Designing a nanobody against an MmcQ/YjbR family protein

How do you cover a surface that mixes aromatic rings, aliphatic side chains and charged groups? A binder has to shield the nonpolar parts from water while leaving the charges either solvated or paired with a polar partner. That is the problem at this site on a bacterial putative DNA-binding protein of the MmcQ/YjbR family.

Target sequence: MSALDTLLAHALTYPEAWEDHPWGETVVKVRQKIFVFLGREAGEGCHVTVKLPRSGPFALDMPNVAATGYGLGRAGWVTAKFAAGEDVPLDLLRGWVKESYQAVAPKKLATLLGA

Starting nanobody: QVQLVESGGGLVQAGGSLRLSCAASGRTSSIYVVGWFRQAPGKEREIVGAIRWRDGSTYYADSVRGRVTISRDYAQNTVYLQMNSLKPEDTAVYYCAANTWSGSSPASMLLGFEYWGQGTQVTVSS

Folding the sequences together gives this model.
Amino acid sequence: MSALDTLLAHALTYPEAWEDHPWGETVVKVRQKIFVFLGREAGEGCHVTVKLPRSGPFALDMPNVAATGYGLGRAGWVTAKFAAGEDVPLDLLRGWVKESYQAVAPKKLATLLGA
Amino acid sequence: QVQLVESGGGLVQAGGSLRLSCAASGRTSSIYVVGWFRQAPGKEREIVGAIRWRDGSTYYADSVRGRVTISRDYAQNTVYLQMNSLKPEDTAVYYCAANTWSGSSPASMLLGFEYWGQGTQVTVSS
């Protein structure tokens, strides 16, 4: 099971989360809002884009993480890229998916997750 | 600079059809994505769908699936939203928006649109 498949399965466990494929890219939404983007890179690498209002500054210190372009970085969106064969820190990324869901979801749904 | 002007809104009966137009002007060669959005009174603005400028590929929100078609007239720099089987719940102000900036992935461009039209009212009576 690929890292992307693992993160997708994790993202779909959140309340009212559902999968969509704008232009063939995999996203997970809550209601009409995207909270995670999951993409393939050339050569079997991958990228993950999430909104990190709390962890963003620390994530951006990592060499493979950059602010998502055009204003999205100011809103807390970051993109992490992983080359083919690179270890993907799934526990860290699962935590980032949770933070992103909490930032994007309606308050009612976000509070169902607790702290 | 890109300017967007919507037209074609109006009053229509439930079950009817309506076509909205979004005429783009200015530096239109810089456009990557045009999106259609709507906002009903008291609700958050939501995406209806989007079209990639160069290849014409489309994306539609689930709430309108099967009832709308977005198309582009490349020569006229105009994007259309064809709406069929209209319901009272489709009553909203409809906006077109454009992104002249390329993100790290095509879908990320759906999160931030730079240029917005003024909106056109669509009212669907029962």

All structures here are predicted, and the effect of each sequence change is inferred from those predictions, with nothing measured. Numbering runs sequentially along each chain, not by an antibody scheme, and residues belong to the nanobody unless labelled as the target's.

In the starting model, V33 of CDR1 and A50, R52 and Y59 of CDR2 gather around target W23, a loop residue. CDR3 reaches from that loop across target strand residues I34, F37 and W77 to another loop carrying target G69 and Y70. Each variant is built on the best design so far and compared with it.

Variant 1. With A50I+L110T, predicted affinity is much lower. A50 in CDR2 originally rests against target W23, and L110 in CDR3 against target P22 and W23. Isoleucine may crowd the tryptophan, while threonine offers it less nonpolar surface. The variant has no reliable pose against which to check either idea.

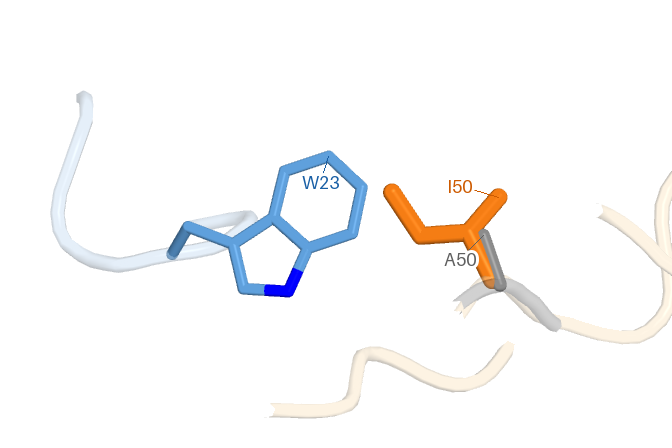
A50I beside target W23, overlaid on the earlier pose, with the old side chain gray, the new one orange and target residues blue. Here and below, any dashes link polar atoms that lie close in one sampled model; some don't hold up in repeat predictions, and the text doesn't count them.

Variant 2. R52Y+E114S is strongly disfavored by the calculation. R52 lies against target W23, whereas E114 in CDR3 only grazes target Y70. Arginine's flexible chain and flat, charged tip generally suit an indole ring, and tyrosine may fit less well. The new contacts cannot be assigned with confidence.

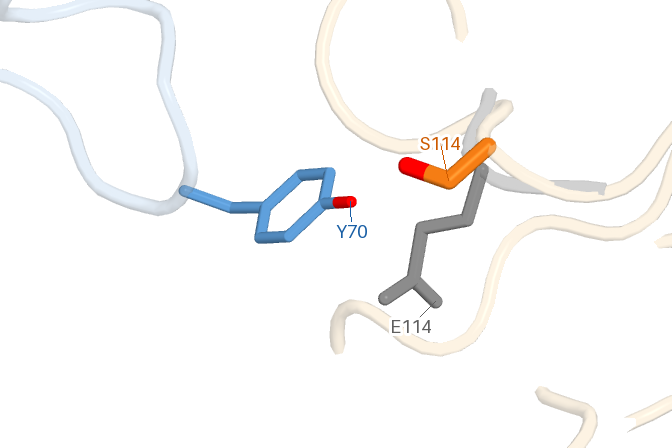
E114S near target Y70, overlaid on the earlier pose.

Variant 3. Y59L+S105G has a large negative predicted effect. Y59 hydrogen bonds to target D20 and leans on target P22 and W23, while S105 in CDR3 hydrogen bonds to target E25. No dependable pose emerges, but both substitutions remove a hydroxyl, plausibly depriving two acidic residues of partners.

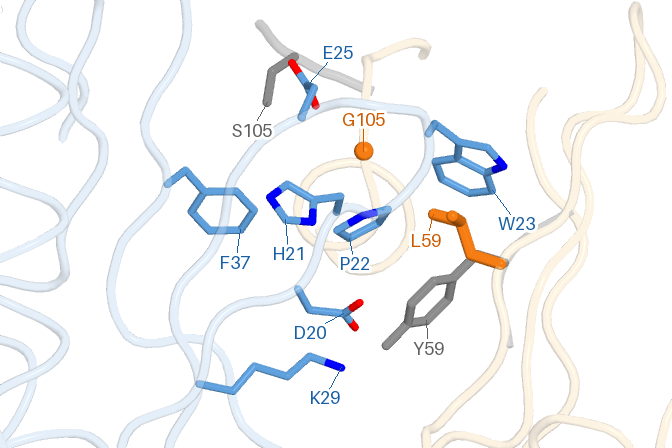
Y59L+S105G on the earlier pose, with target D20, P22, W23 and E25.

Variant 4. A107W+E114Y is predicted to be very damaging. A107 in CDR3 nestles among target P22, E25 and F37, with its backbone hydrogen bonded to that glutamate. Tryptophan may simply be too big there. The variant's placement is uncertain, however, and the new ring at 114 could also contribute.

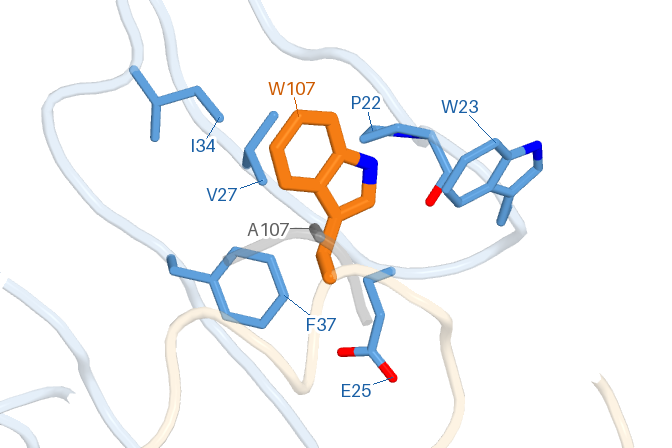
A107W among target P22, W23, E25 and F37.

Variant 5. R52N+P106A lowers predicted affinity, though less severely than the preceding variants. Both side chains shrink: R52 had touched target W23, and P106 in CDR3 had touched target E25. Lost packing or a floppier loop could be responsible, but the complex is too uncertain to tell.

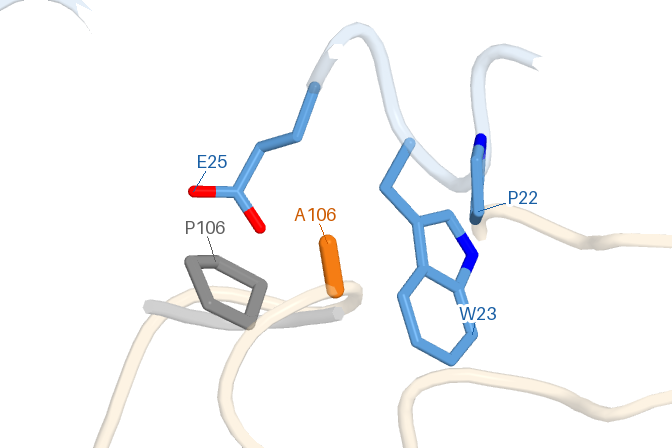
P106A on the earlier pose, near target P22, W23 and E25.

Variant 6. For S57G+Y59D, the predicted effect is strongly negative. S57 in CDR2 only brushes target W23, while Y59 engages target D20, P22 and W23. Aspartate removes the ring and would bring a negative charge near target D20. Without a trustworthy pose, repulsion remains an inference.

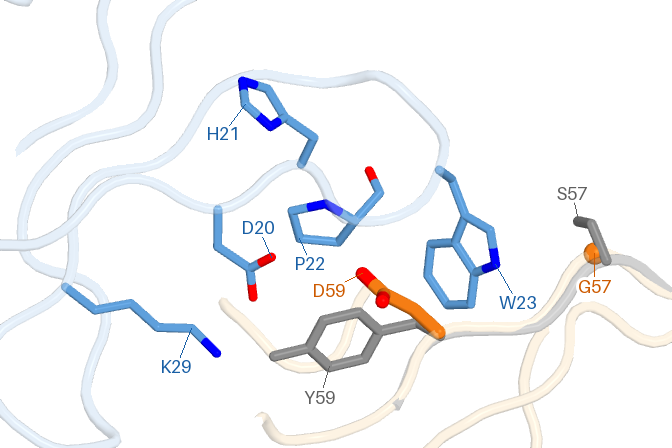
S57G+Y59D on the earlier pose, beside target D20, P22 and W23.

Variant 7. A50L+L110V gives far lower predicted affinity. These positions flank target W23 in the starting model, and again the calculation cannot settle on a complex. Valine keeps 110 nonpolar, so hydrophobicity alone seems insufficient for this pair. Extra bulk at 50, shorter reach at 110, or both may matter.

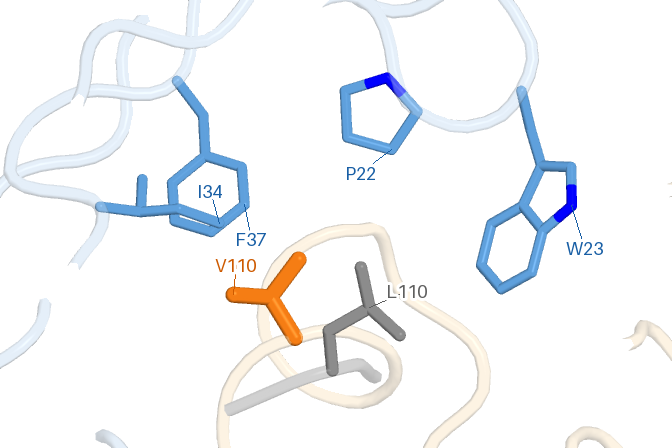
L110V on the earlier pose, with target P22, W23, I34 and F37.

Variant 8. R52F+S104L is heavily disfavored by the calculation. Phenylalanine replaces the arginine lying against target W23, and leucine replaces a CDR3 serine that scarcely reaches target T79. No reliable new contacts are available to separate their effects. The starting nanobody remains the best design so far.

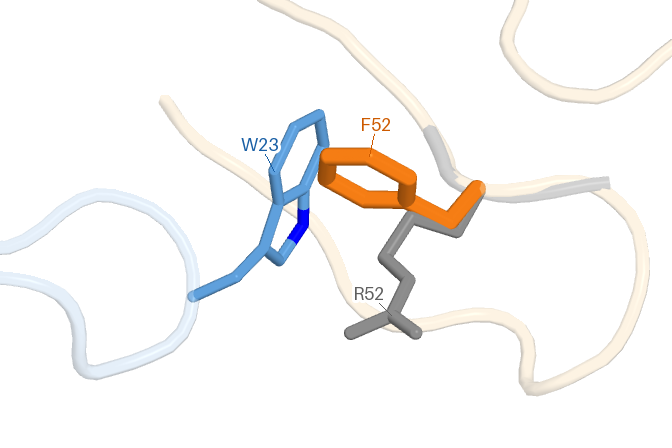
R52F beside target W23, overlaid on the earlier pose.

Variant 9. With S108T+G112R, predicted affinity is higher, and both CDR3 substitutions are carried forward. T108 keeps serine's contact with target F37 and adds a methyl group. G112 had no consistent contact, whereas R112 hydrogen bonds to the backbone of target Y70. Either change could explain the gain, which comes despite framework D62 now sitting near the like-charged target D20.

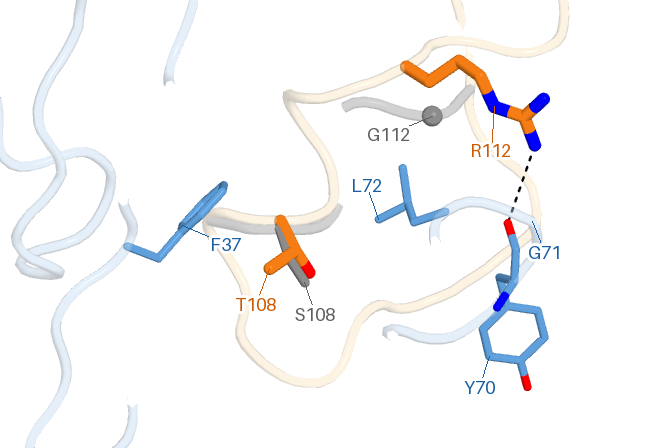
S108T+G112R with target F37, Y70, G71 and L72.

Variant 10. S104L+T108I raises predicted affinity greatly, giving a new best design so far. S104 only skimmed target T68 and T79, but L104 settles against target G69, where the lack of a side chain leaves the backbone accessible. I108 still meets target F37, now with a wholly nonpolar side chain that should suit the phenyl ring.

Elsewhere, S57 gains a hydrogen bond to target W23, and framework R65 forms a salt bridge with target D20. D62 leaves that aspartate's vicinity and contacts target W18, while W101 in CDR3 loses contact with target Y70 and L72. The benefit may therefore be spread across the interface. Since S104L also appears in variant 8, R52F looks the likelier problem there, although the backgrounds differ.

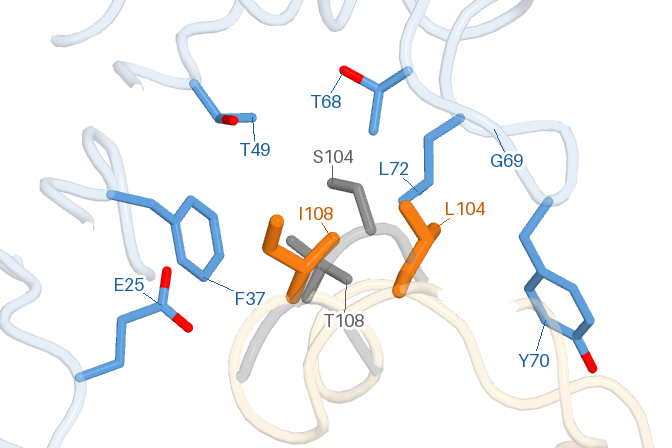
S104L+T108I with target F37, T68, G69 and Y70.

Variant 11. A107G+L111I is predicted to be highly damaging. A107 sits against target P22, E25 and F37, and L111 in CDR3 against the hydrophobic cluster of target F37, L72 and W77. Glycine removes a methyl group and frees the backbone, while isoleucine branches closer to the main chain. Either might spoil a close fit, though the resulting pose is unresolved.

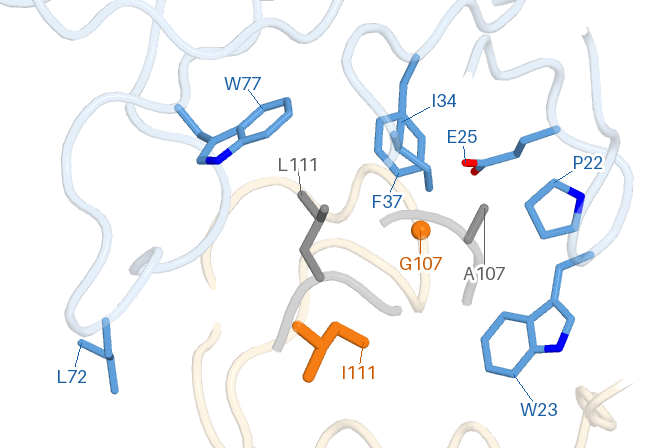
A107G+L111I among target P22, E25, F37, L72 and W77.

Variant 12. Y59M+N99M sharply reduces predicted affinity. In the best design so far, Y59 hydrogen bonds to both target D20 and K29, and N99 in CDR3 touches target Y70. Methionine cannot reproduce tyrosine's hydroxyl chemistry, which is one plausible cost. The calculation yields no convincing arrangement to confirm it.

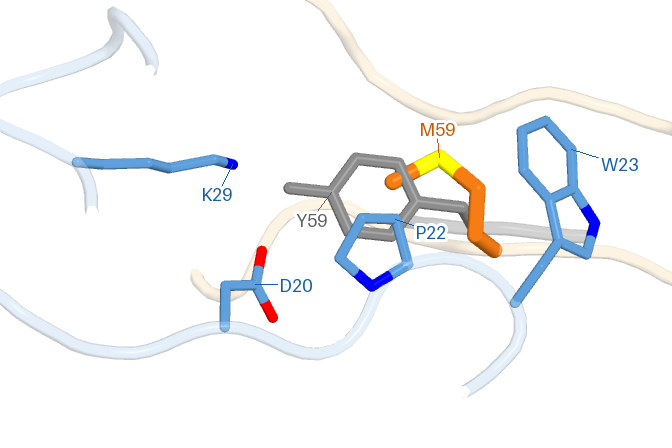
Y59M beside target D20, P22, W23 and K29.

Variant 13. For A107S+L111F, the predicted effect is large and negative. S107 hydrogen bonds to target E25 but loses alanine's contact with target F37. F111 touches target I34 and F37, giving up target L72 and W77. L104 gains contact with target Y70, but the R65 salt bridge and the D62 contact with target W18 disappear. The new interactions apparently do not repay those lost.

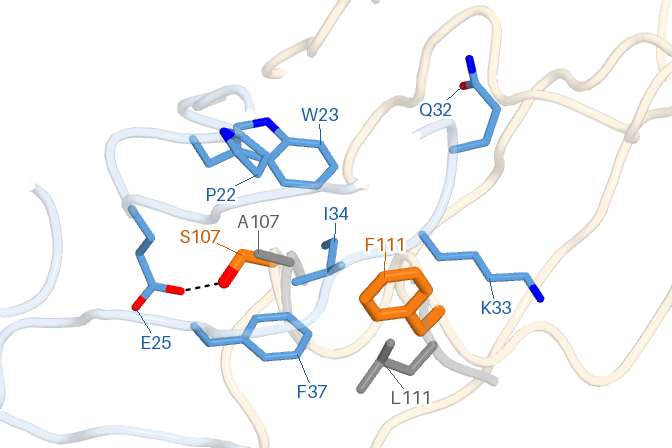
A107S+L111F with target P22, E25, I34 and F37.

Variant 14. L104V+L110S leaves predicted affinity much lower. Valine shortens the side chain that reached target G69, and serine replaces the leucine covering target P22 and W23. The binding geometry is uncertain, but reduced nonpolar coverage at 110 would fit the threonine and valine results too.

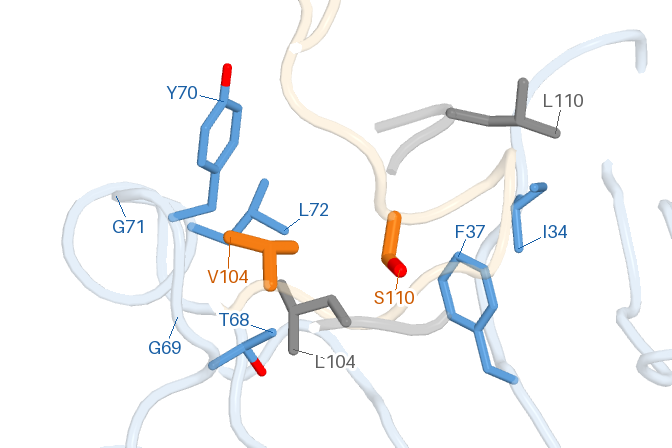
L104V+L110S on the earlier pose, with target I34, F37, G69 and Y70.

Variant 15. Y59E+R112F is strongly disfavored by the calculation. E59 still touches target P22 and W23 and bonds to the tryptophan's backbone, but the hydrogen bonds to target D20 and K29 are gone. F112 lies against target Y70 and L72 without arginine's bond to the target backbone. The R65 salt bridge and the L110 contact with target P22 also vanish. Added packing seems a poor trade for these interactions.

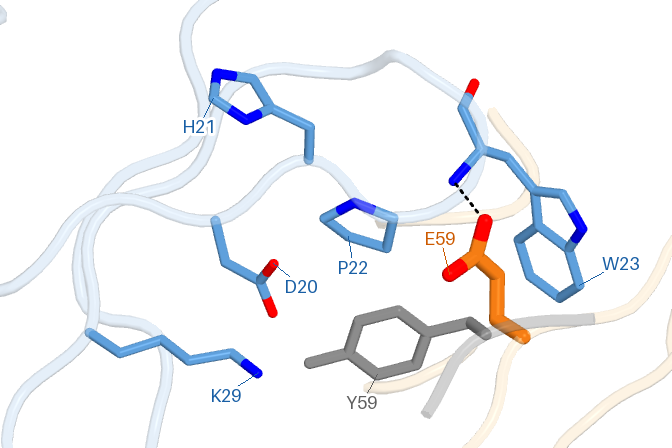
Y59E near target D20, P22, W23 and K29.

Variant 16. With Y59F+P106L, predicted affinity falls steeply. F59 keeps its ring against target P22 and W23 but no longer bonds to target D20 or K29. L106 retains proline's contact with target W23, and CDR3 gains backbone hydrogen bonds to target E25 and Y70. Meanwhile, R52 loses its packing against target W23, and S57 its hydrogen bond there. This suggests that the Y59 hydroxyl matters, although losing the proline may contribute.

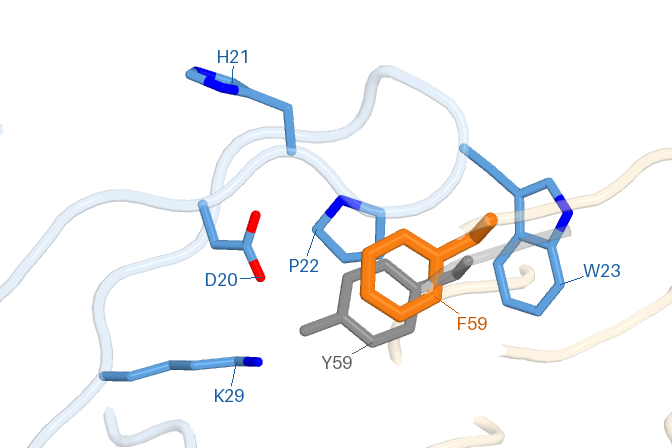
Y59F with target D20, P22, W23 and K29.

Variant 17. T100E+E114D is predicted to be advantageous, and both CDR3 substitutions are kept. E100 preserves the backbone hydrogen bond to target Y70 but loses the additional bond made by threonine. D114 touches and hydrogen bonds to that tyrosine just as E114 did, and framework E46 loses contact with target Q32. These contacts do not explain the improvement.

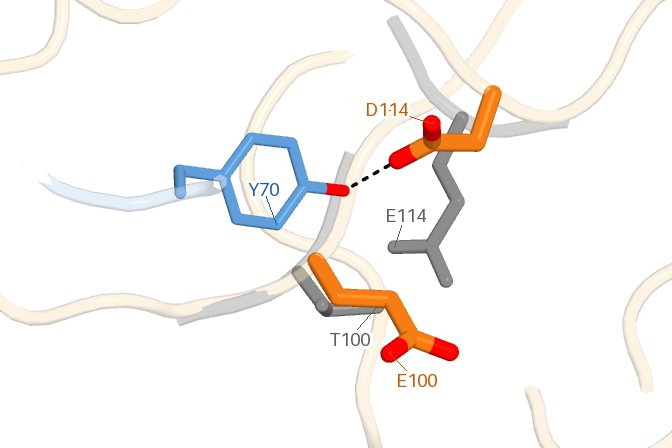
T100E+E114D around target Y70.

Variant 18. M109P+R112G has a strongly negative predicted effect. Both original CDR3 residues lie against target Y70, with R112 also bonding to its backbone, and neither replacement holds a steady contact. D114 also lets go of target Y70, and L104 of target G69. Removing arginine's positive charge from near target R74 and gaining contacts around target W23 and E25 apparently cannot offset the loosened hold on this loop.

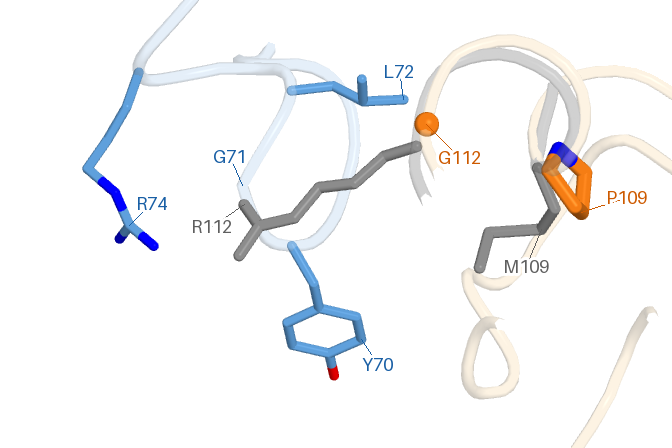
M109P+R112G with target Y70, G71, L72 and R74.

The best design overall is variant 17, with a confidently modelled interface and much higher predicted affinity than the start. It accumulates the changes from variants 9, 10 and 17, which amount to T100E+S104L+S108I+G112R+E114D, all in CDR3.

Final sequence: QVQLVESGGGLVQAGGSLRLSCAASGRTSSIYVVGWFRQAPGKEREIVGAIRWRDGSTYYADSVRGRVTISRDYAQNTVYLQMNSLKPEDTAVYYCAANEWSGLSPAIMLLRFDYWGQGTQVTVSS

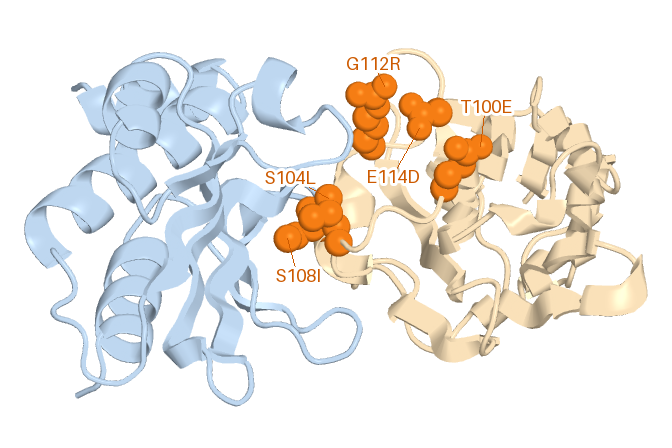
The final complex, with the target pale blue, the nanobody pale orange and side chains that differ from the start as orange spheres.

So what does this target want from a binder? Every variant changes two residues, so preferences at single positions are inferences. Around target P22 and W23, the predictions favor keeping a small A50, arginine at 52, proline at 106 and a full-length leucine at 110. They favor tyrosine at 59, whose ring covers that loop while its hydroxyl can pair with target D20 and K29. Polar support comes from S57 at target W23, S105 at target E25, and salt bridges from R65 to target D20 and framework E44 to target K33.

Over target F37, L72 and W77, the predictions favor closely fitted nonpolar side chains: alanine at 107, isoleucine at 108 and leucine at 111. At target G69 and Y70, they favor packing by L104 and M109, an arginine at 112 that reaches the backbone, and the acidic pair E100 and D114.

The changes to avoid, according to the calculation, are those in variants that enlarge 50, shorten 110, reshape 107 or 111, replace R52 or Y59, or strip contacts from target Y70. Even substitutions that look conservative are among them, so side-chain shape and hydrogen bonding appear to matter alongside hydrophobicity.